# Designing a minibinder for ExbD

The target is the biopolymer transport protein ExbD from an unclassified Janthinobacterium.

Target sequence: MFTIKAIIKDDVNVQIDGKNFTSRQEIVNKLSNLLKNYPDAALHIEADSNVYFRAIGNIIYASQQVGVPKKNISITTPEGSIFK

Starting minibinder: MKFVLVELPKEVSKLIPKSLIKAIFKGSPVYIAKDNKDFVTLLIPLPEKEIEIAGESDKDIAEEIKNIFKFIASLKIDDKELLDKIKVEIIDEQ

The predicted pose of the binder on its target:
């Protein structure tokens, strides 16, 4: 299974494939392209313990827009995995 | 000073770890304003340095936060009626 890793370390950036994105639309476009080649890809969201809801909201919004199955989504923080 | 007021059905409150809530609000403390058999009400400070977007209303901010809580809970429970009971508002305490 292909895994898309979204890394959030600050208030604004979502990092995917080593590139930082600050726009919901850019993240939608990136995920859409990845799902085109890997329609059952998992999305793993890694959030630092001290981030801002906006960056989290952006990756959540994009995942819903492109249709990543909820069973394939996981979110972790430094205090441990929340799901799976 | 602004606060986020979050009202969660009791069953939903058990699905959202406090550590995740703290993480997405820059480590802010999470206070319990109400806790009864039906729901839990959380009060979360929003330091003003964390609110920067010009032109965005408190209503828009509250709606975005509500959608984040609904999404996180929806990873564990598939009950639209219950999830739709989540309420969020921004309050200004003077």

All structures and binding effects described here are computed predictions, not laboratory measurements.

## Around the target's F53 and R54

Is K22L/I65M predicted to make a stronger binder, a weaker one, or no change? No change. The binder's residue 22, in helix 2, only grazes the target's S49 as either lysine or leucine. In helix 3, methionine takes over isoleucine's contact with the target's F53, one hydrophobic side chain for another. The starting design remains the template, meaning the best design so far, on which each variant is built and against which it is judged.

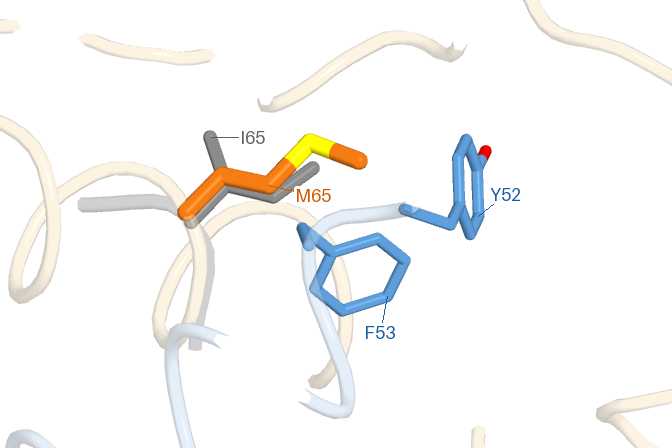
I65M beside the target's Y52 and F53, with the old side chain gray, the new one orange and target residues blue. Here and below, any dashes link polar atoms that lie close in one sampled model; the text counts only contacts that most of the models share.

Is the modelled interaction likely to be reinforced by I53T/E56W? Yes, likely reinforced. In this binder loop, residue 53 shifts from the target's R54 to its F53. Residue 56 trades a salt bridge with R54 for packing against it, plausibly because a broad aromatic ring suits arginine's flat, charged end. Either edit could be responsible, and both enter the template.

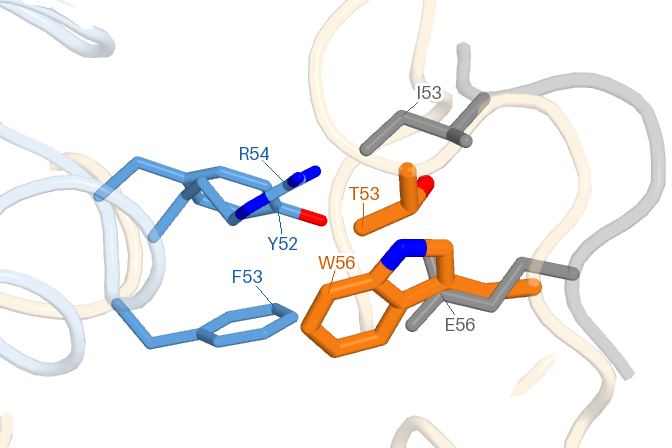
I53T/E56W with the target's Y52, F53 and R54.

What is the predicted verdict on L20F/I61D: tighter, looser or the same binding? Tighter. The binder's L20 only skims the target's I75 and T77 in this template, whereas the larger phenylalanine rests on the target's I82. In helix 3, D61 keeps isoleucine's contact with the target's F53 and adds a salt bridge to R54, while the binder's W56 now meets the target's R24. Better packing and charge pairing may both contribute. Both edits are carried forward.

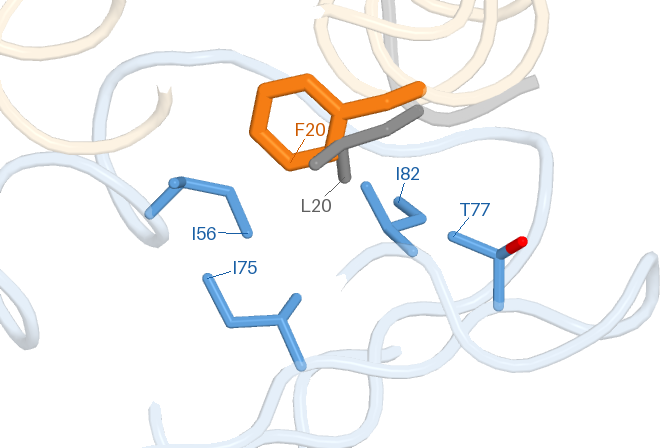
L20F with the target's I56, I75, T77 and I82.

## The target's C-terminal tail and its surroundings

Does P17V weaken predicted binding? No, it strengthens it greatly. Proline, in the loop before the binder's helix 2, lies against the target's I82. Valine extends that contact to F83 and K84 and forms a backbone hydrogen bond with I82, while the binder's L15 gains one with K84. Proline has no backbone NH to donate, so replacing it probably lets this stretch pair with the target's tail. V17 joins the template.

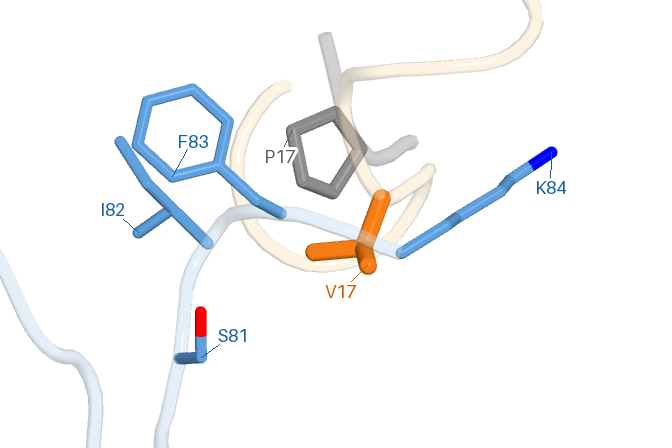
P17V with the target's S81, I82, F83 and K84.

If F20L/A23S is introduced, is binding predicted to drop? Yes, it is. Both edits lie in the binder's helix 2. Leucine still reaches the target's I82. Serine keeps alanine's contacts with the target's S49 and V51 and adds a hydrogen bond to the backbone of D48. The listed contacts do not explain the drop, though the smaller leucine may cover I82 less well. The template stands.

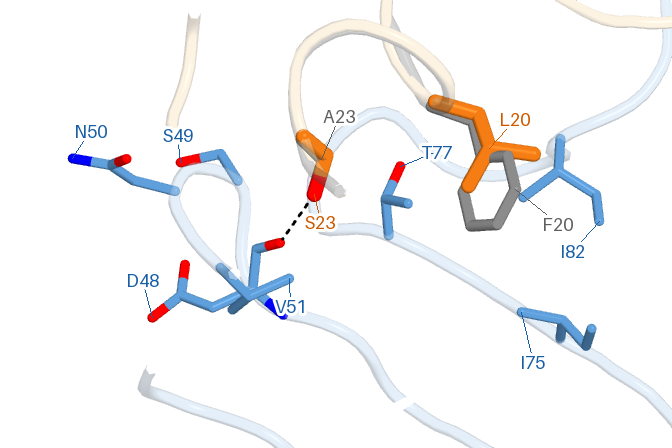
F20L/A23S with the target's D48, S49, V51 and I82.

Does V17E make the binder stickier in the model? No, about equally sticky. Glutamate keeps valine's backbone bond with the target's I82 and its packing along I82, F83 and K84. That such different side chains perform alike suggests that the earlier gain came mostly from freeing the backbone of proline. Valine stays.

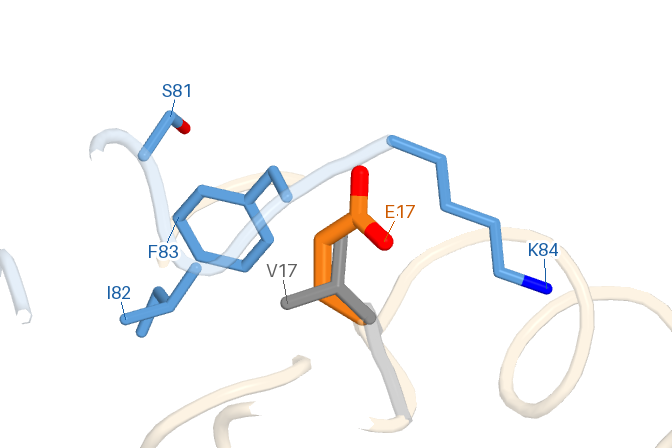
V17E with the target's S81, I82, F83 and K84.

## The target's R24 and R54

Where do the predictions place E64N: stronger binder, weaker binder or no change? Weaker binder. The binder's E64, in helix 3, forms a salt bridge with the target's R24 and leans on F53. Asparagine is shorter and neutral, and it hardly reaches either. This single edit suggests that charge, reach or both matter here, and E64 is kept.

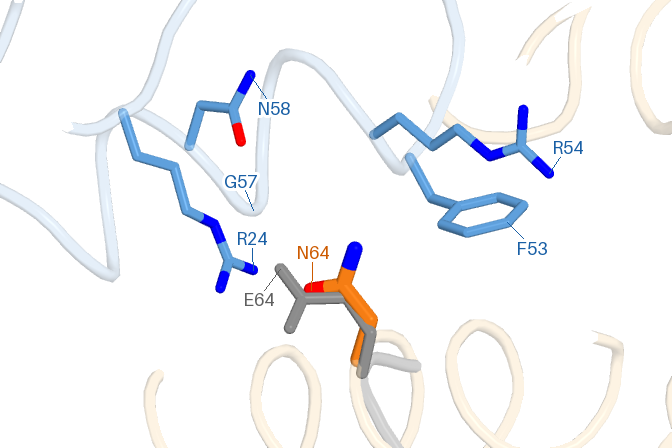
E64N with the target's R24, F53 and R54.

Is W56L/D61I expected to reinforce the interaction? No, it is likely undermined. The binder's tryptophan lies against the target's R24, but leucine leaves R24 and only brushes R54. Isoleucine at 61 still touches the target's F53 but cannot form aspartate's salt bridge with R54. Both arginines lose a partner, and either loss could explain the result. Neither edit is adopted.

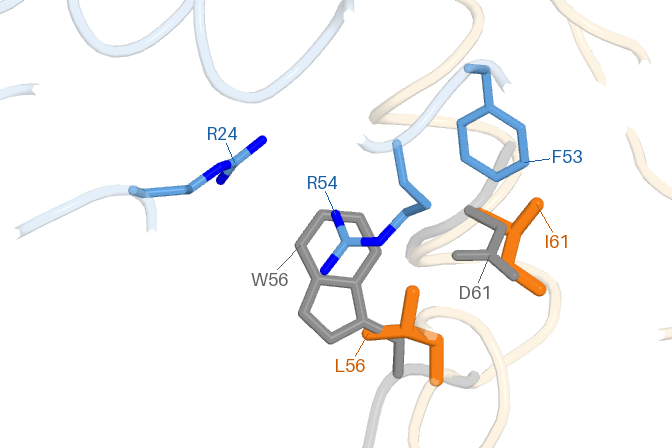
W56L/D61I with the target's R24, F53 and R54.

## The binder's helix 2 and the loops facing Y52

Is binding with I24L predicted to be tighter, looser or the same? The same. At the end of the binder's helix 2, leucine preserves the backbone bond with the target's F53 and the packing on its I56, and adds side-chain contact with F53. Either hydrophobic shape seems to fit, and the template keeps isoleucine.

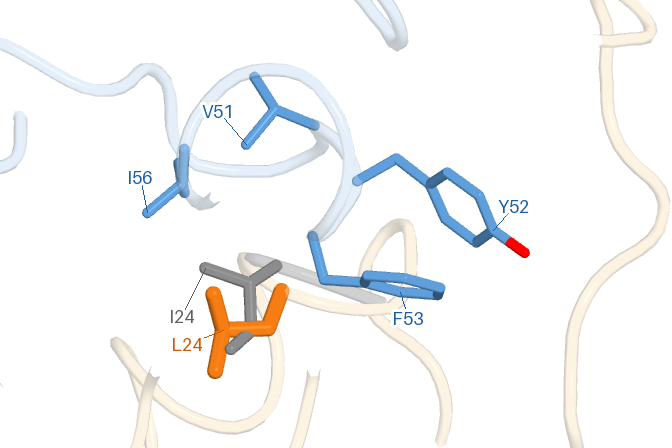
I24L with the target's V51, Y52, F53 and I56.

Does S13Q/K26H weaken binding in the model? No, binding looks unaffected. The binder's residue 13, in helix 1, barely reaches the target's K84 in either form. At loop position 26, histidine replaces lysine's salt bridge to the target's D11 with a hydrogen bond, keeping the Y52 packing and the backbone bond with V51. A polar partner for D11 may therefore be enough. The template is unchanged.

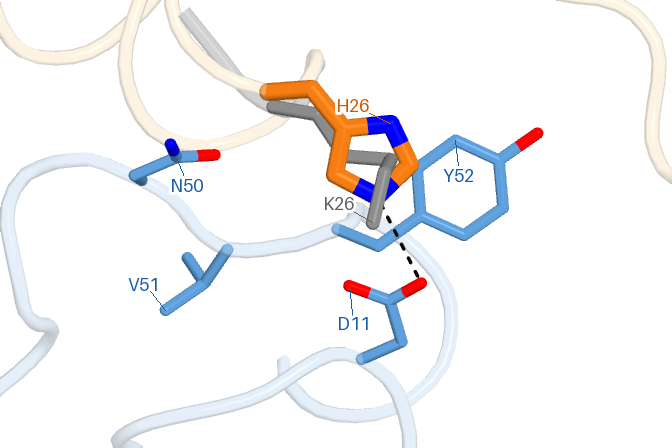
K26H with the target's D11, V51 and Y52.

Suppose G27Y/I65M is introduced: is binding predicted to fall? Yes, sharply. The binder's loop residue G27 sits at the edge of the target's S49 and N50, where tyrosine finds no lasting contact. M65 still meets the target's F53, but the binder's I24 loses its backbone bond to that residue. Since I65M was tolerated in an earlier pairing, suspicion falls on G27Y: the loop may need glycine's small size or flexibility. Both edits are dropped.

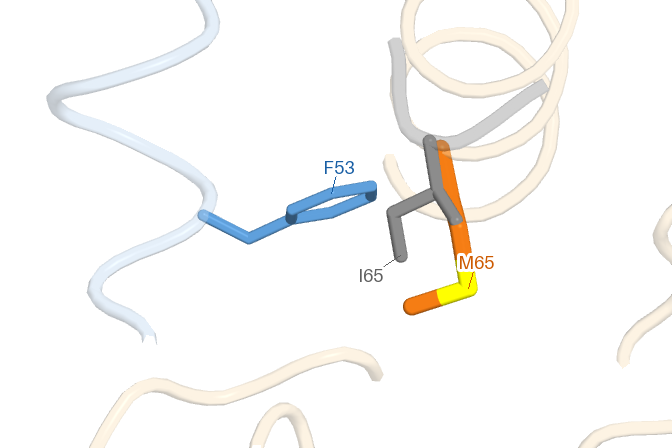
I65M with the target's F53.

Is A23F/I68V predicted to make the binder stickier? No, far less sticky. Phenylalanine at 23 spreads beyond alanine's contacts with the target's S49 and V51 to A47, N50, T77 and P78. In helix 3, the shorter valine keeps the target's I60 but loses F53 and G57. Crowding at 23 or a gap at 68 could be the cause, and the broader contact evidently does not rescue the pair. The template stands.

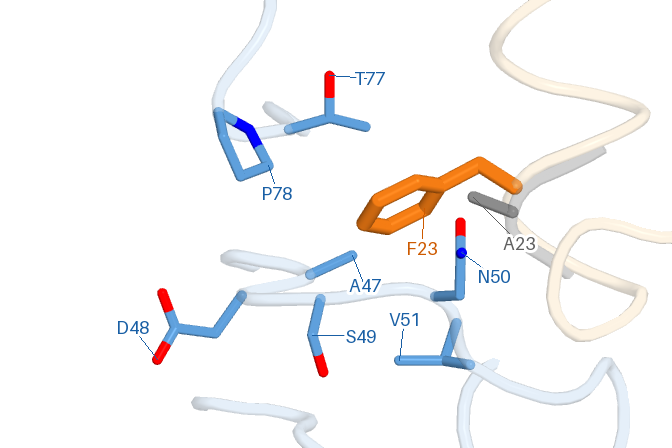
A23F with the target's A47, S49, N50, V51, T77 and P78.

Which prediction fits E52L: stronger binder, weaker binder or no change? No change. This binder loop glutamate only grazes the target's R54, and leucine makes no steady contact at all. Being near an arginine apparently counts for little without a salt bridge. E52 stays.

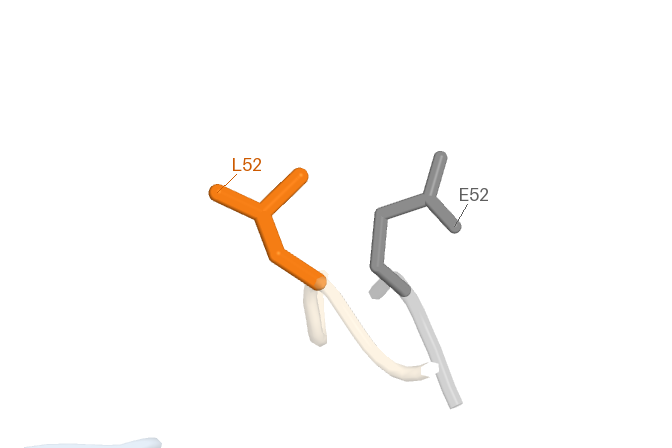
E52L, with no target residue close enough to be drawn.

## The binder's helix 3 and outlying contacts

Is D61L/E64N likely to reinforce the computed interaction? No, it is severely undermined. Leucine at 61 retains the target's F53 but gives up the salt bridge to R54. Asparagine at 64 loses the bridge to R24, from which the binder's W56 also separates. The drop exceeds that of E64N alone, suggesting that D61 makes its own contribution. Both acids remain in the template.

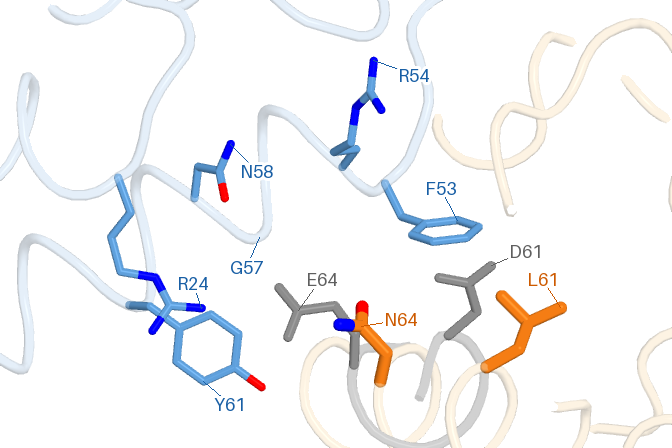
D61L/E64N with the target's R24, F53 and R54.

What is the model's verdict on I16T/K26I: tighter, looser or the same? Much looser. The binder's I16 lightly touches the target's tail, and threonine loses even that; the neighbouring backbone bonds from L15 and V17 also vanish. Isoleucine at 26 cannot offer the target's D11 a polar partner as lysine and histidine do, and it loses its hold on V51 and Y52. With both regions disturbed, the blame cannot be divided. Neither edit is kept.

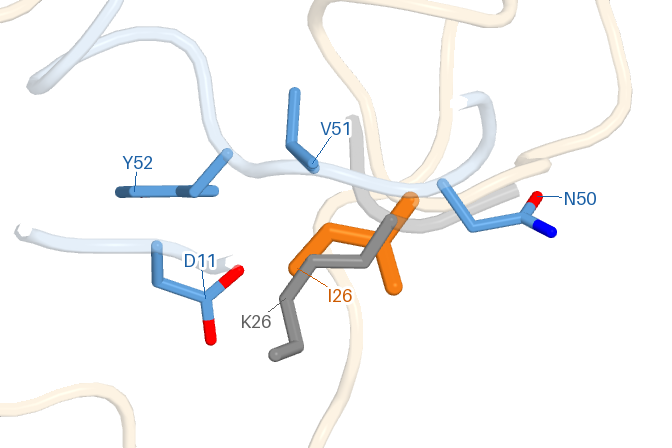
K26I with the target's D11, V51 and Y52.

Does D61Y weaken predicted binding? Yes, greatly. Tyrosine still contacts the target's F53 but forfeits the salt bridge with R54. The binder's I24 and F25 also lose their hold on F53, so the bulky ring may disturb the surrounding fit. Like the variants with isoleucine and leucine here, this suggests that hydrophobic contact cannot replace the charge. D61 stays.

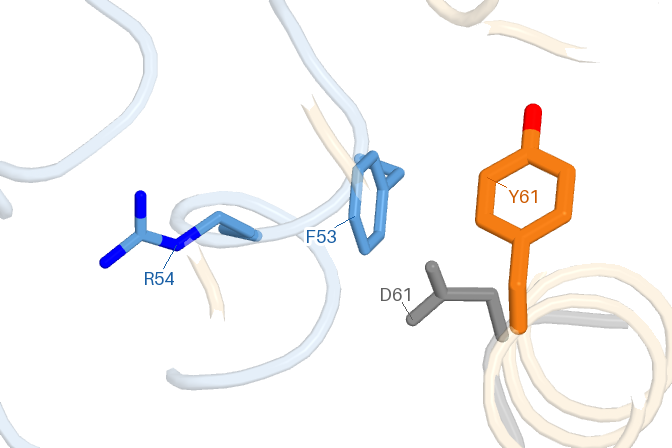
D61Y with the target's F53 and R54.

With D61Y/L75E introduced, is binding predicted to drop? Yes, steeply. The model finds no reliable placement for this variant, so its contacts cannot be read. In the template, the binder's D61 pairs with the target's R54, and its L75 lies against the target's K70 and F83. A charge beside F83 may be unwelcome, but D61Y is very damaging by itself, leaving the share of L75E uncertain. The template is retained.

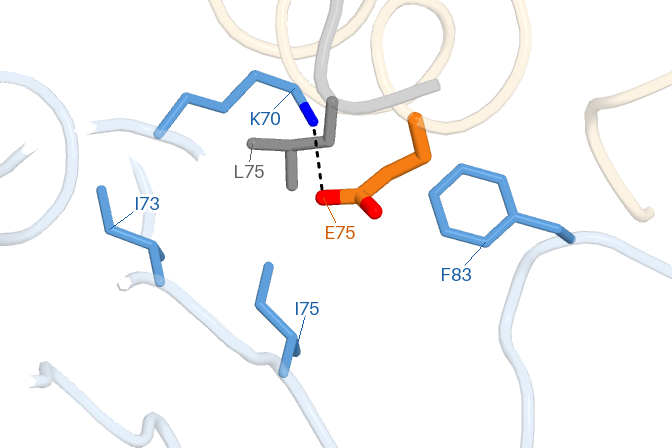
L75E with the target's K70, I73, I75 and F83.

Is the binder expected to be stickier with F20L/T53I? No, far less sticky. Leucine at 20 still touches the target's I82, though the binder's I72 no longer does. At 53, threonine rests on the target's R54 in this template, while isoleucine only skims it. Both variants that restore L20 fare worse, which hints at a preference for phenylalanine, but neither isolates it. F20 and T53 stay.

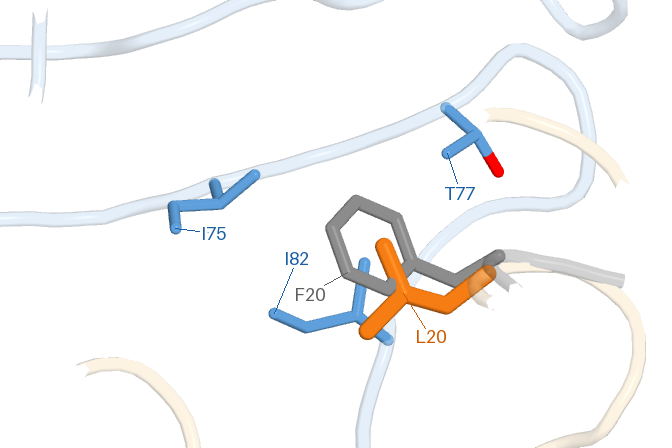
F20L with the target's I75, T77 and I82.

Is K14I/E64D predicted to give a stronger binder, a weaker one or no change? A weaker binder. The binder's residue 14 is marginal to the target's K84 either way. Aspartate at 64 keeps the R24 salt bridge and F53 packing, and even adds a bridge to R54, so the local contacts do not explain the decline. The binder's S74 does lose its hydrogen bond to the target's K70, perhaps because the shorter acid shifts helix 3. K14I could also contribute, and neither edit is adopted.

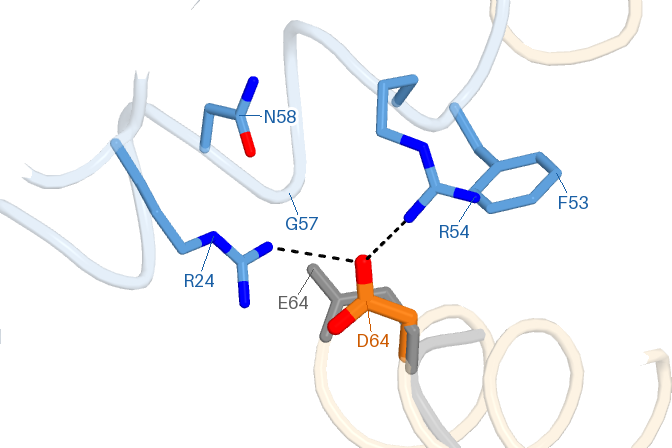
E64D with the target's R24, F53 and R54.

## What ExbD wants from a binder

The best design carries P17V/L20F/I53T/E56W/I61D. Its modelled interface is confident, and it is predicted to bind far better than the starting design.

Final minibinder: MKFVLVELPKEVSKLIVKSFIKAIFKGSPVYIAKDNKDFVTLLIPLPEKEIETAGWSDKDDAEEIKNIFKFIASLKIDDKELLDKIKVEIIDEQ

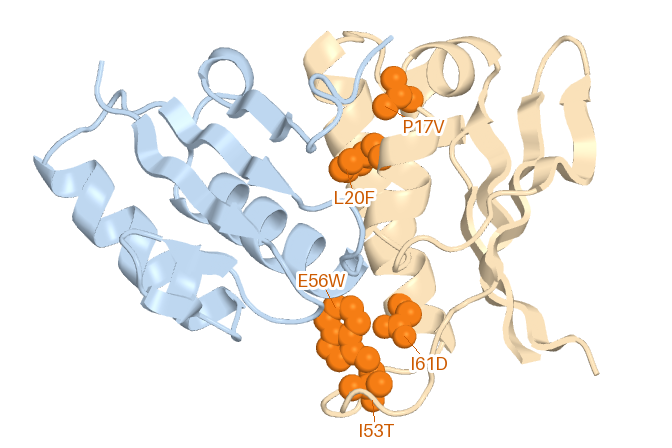
The final complex, with the target pale blue, the binder pale orange and side chains that differ from the start as orange spheres.

The predictions favor backbone pairing with the target's tail, through binder positions 15 and 17. Valine and glutamate both serve at 17, whereas proline should be avoided. The binder's F20, I72 and L75 supply hydrophobic cover for the tail's I82 and F83.

Around the target's F53, I56 and I60, they favor hydrophobic side chains: the binder's I24 or L24, F25, I65, I68 and F71, although F25 and F71 are never varied. Beside this patch, the target's R54 and R24 are best met by the binder's D61 and E64, with T53 and W56 alongside. Neutral replacements for those acids fare poorly.

At the target's D11, V51 and Y52, the predictions favor lysine or histidine at binder position 26, flanked by the small A23 and G27. Bulk at 23 or 27, a shorter residue at 68 and a hydrophobic one at 26 are best avoided, though each of these warnings rests on paired edits.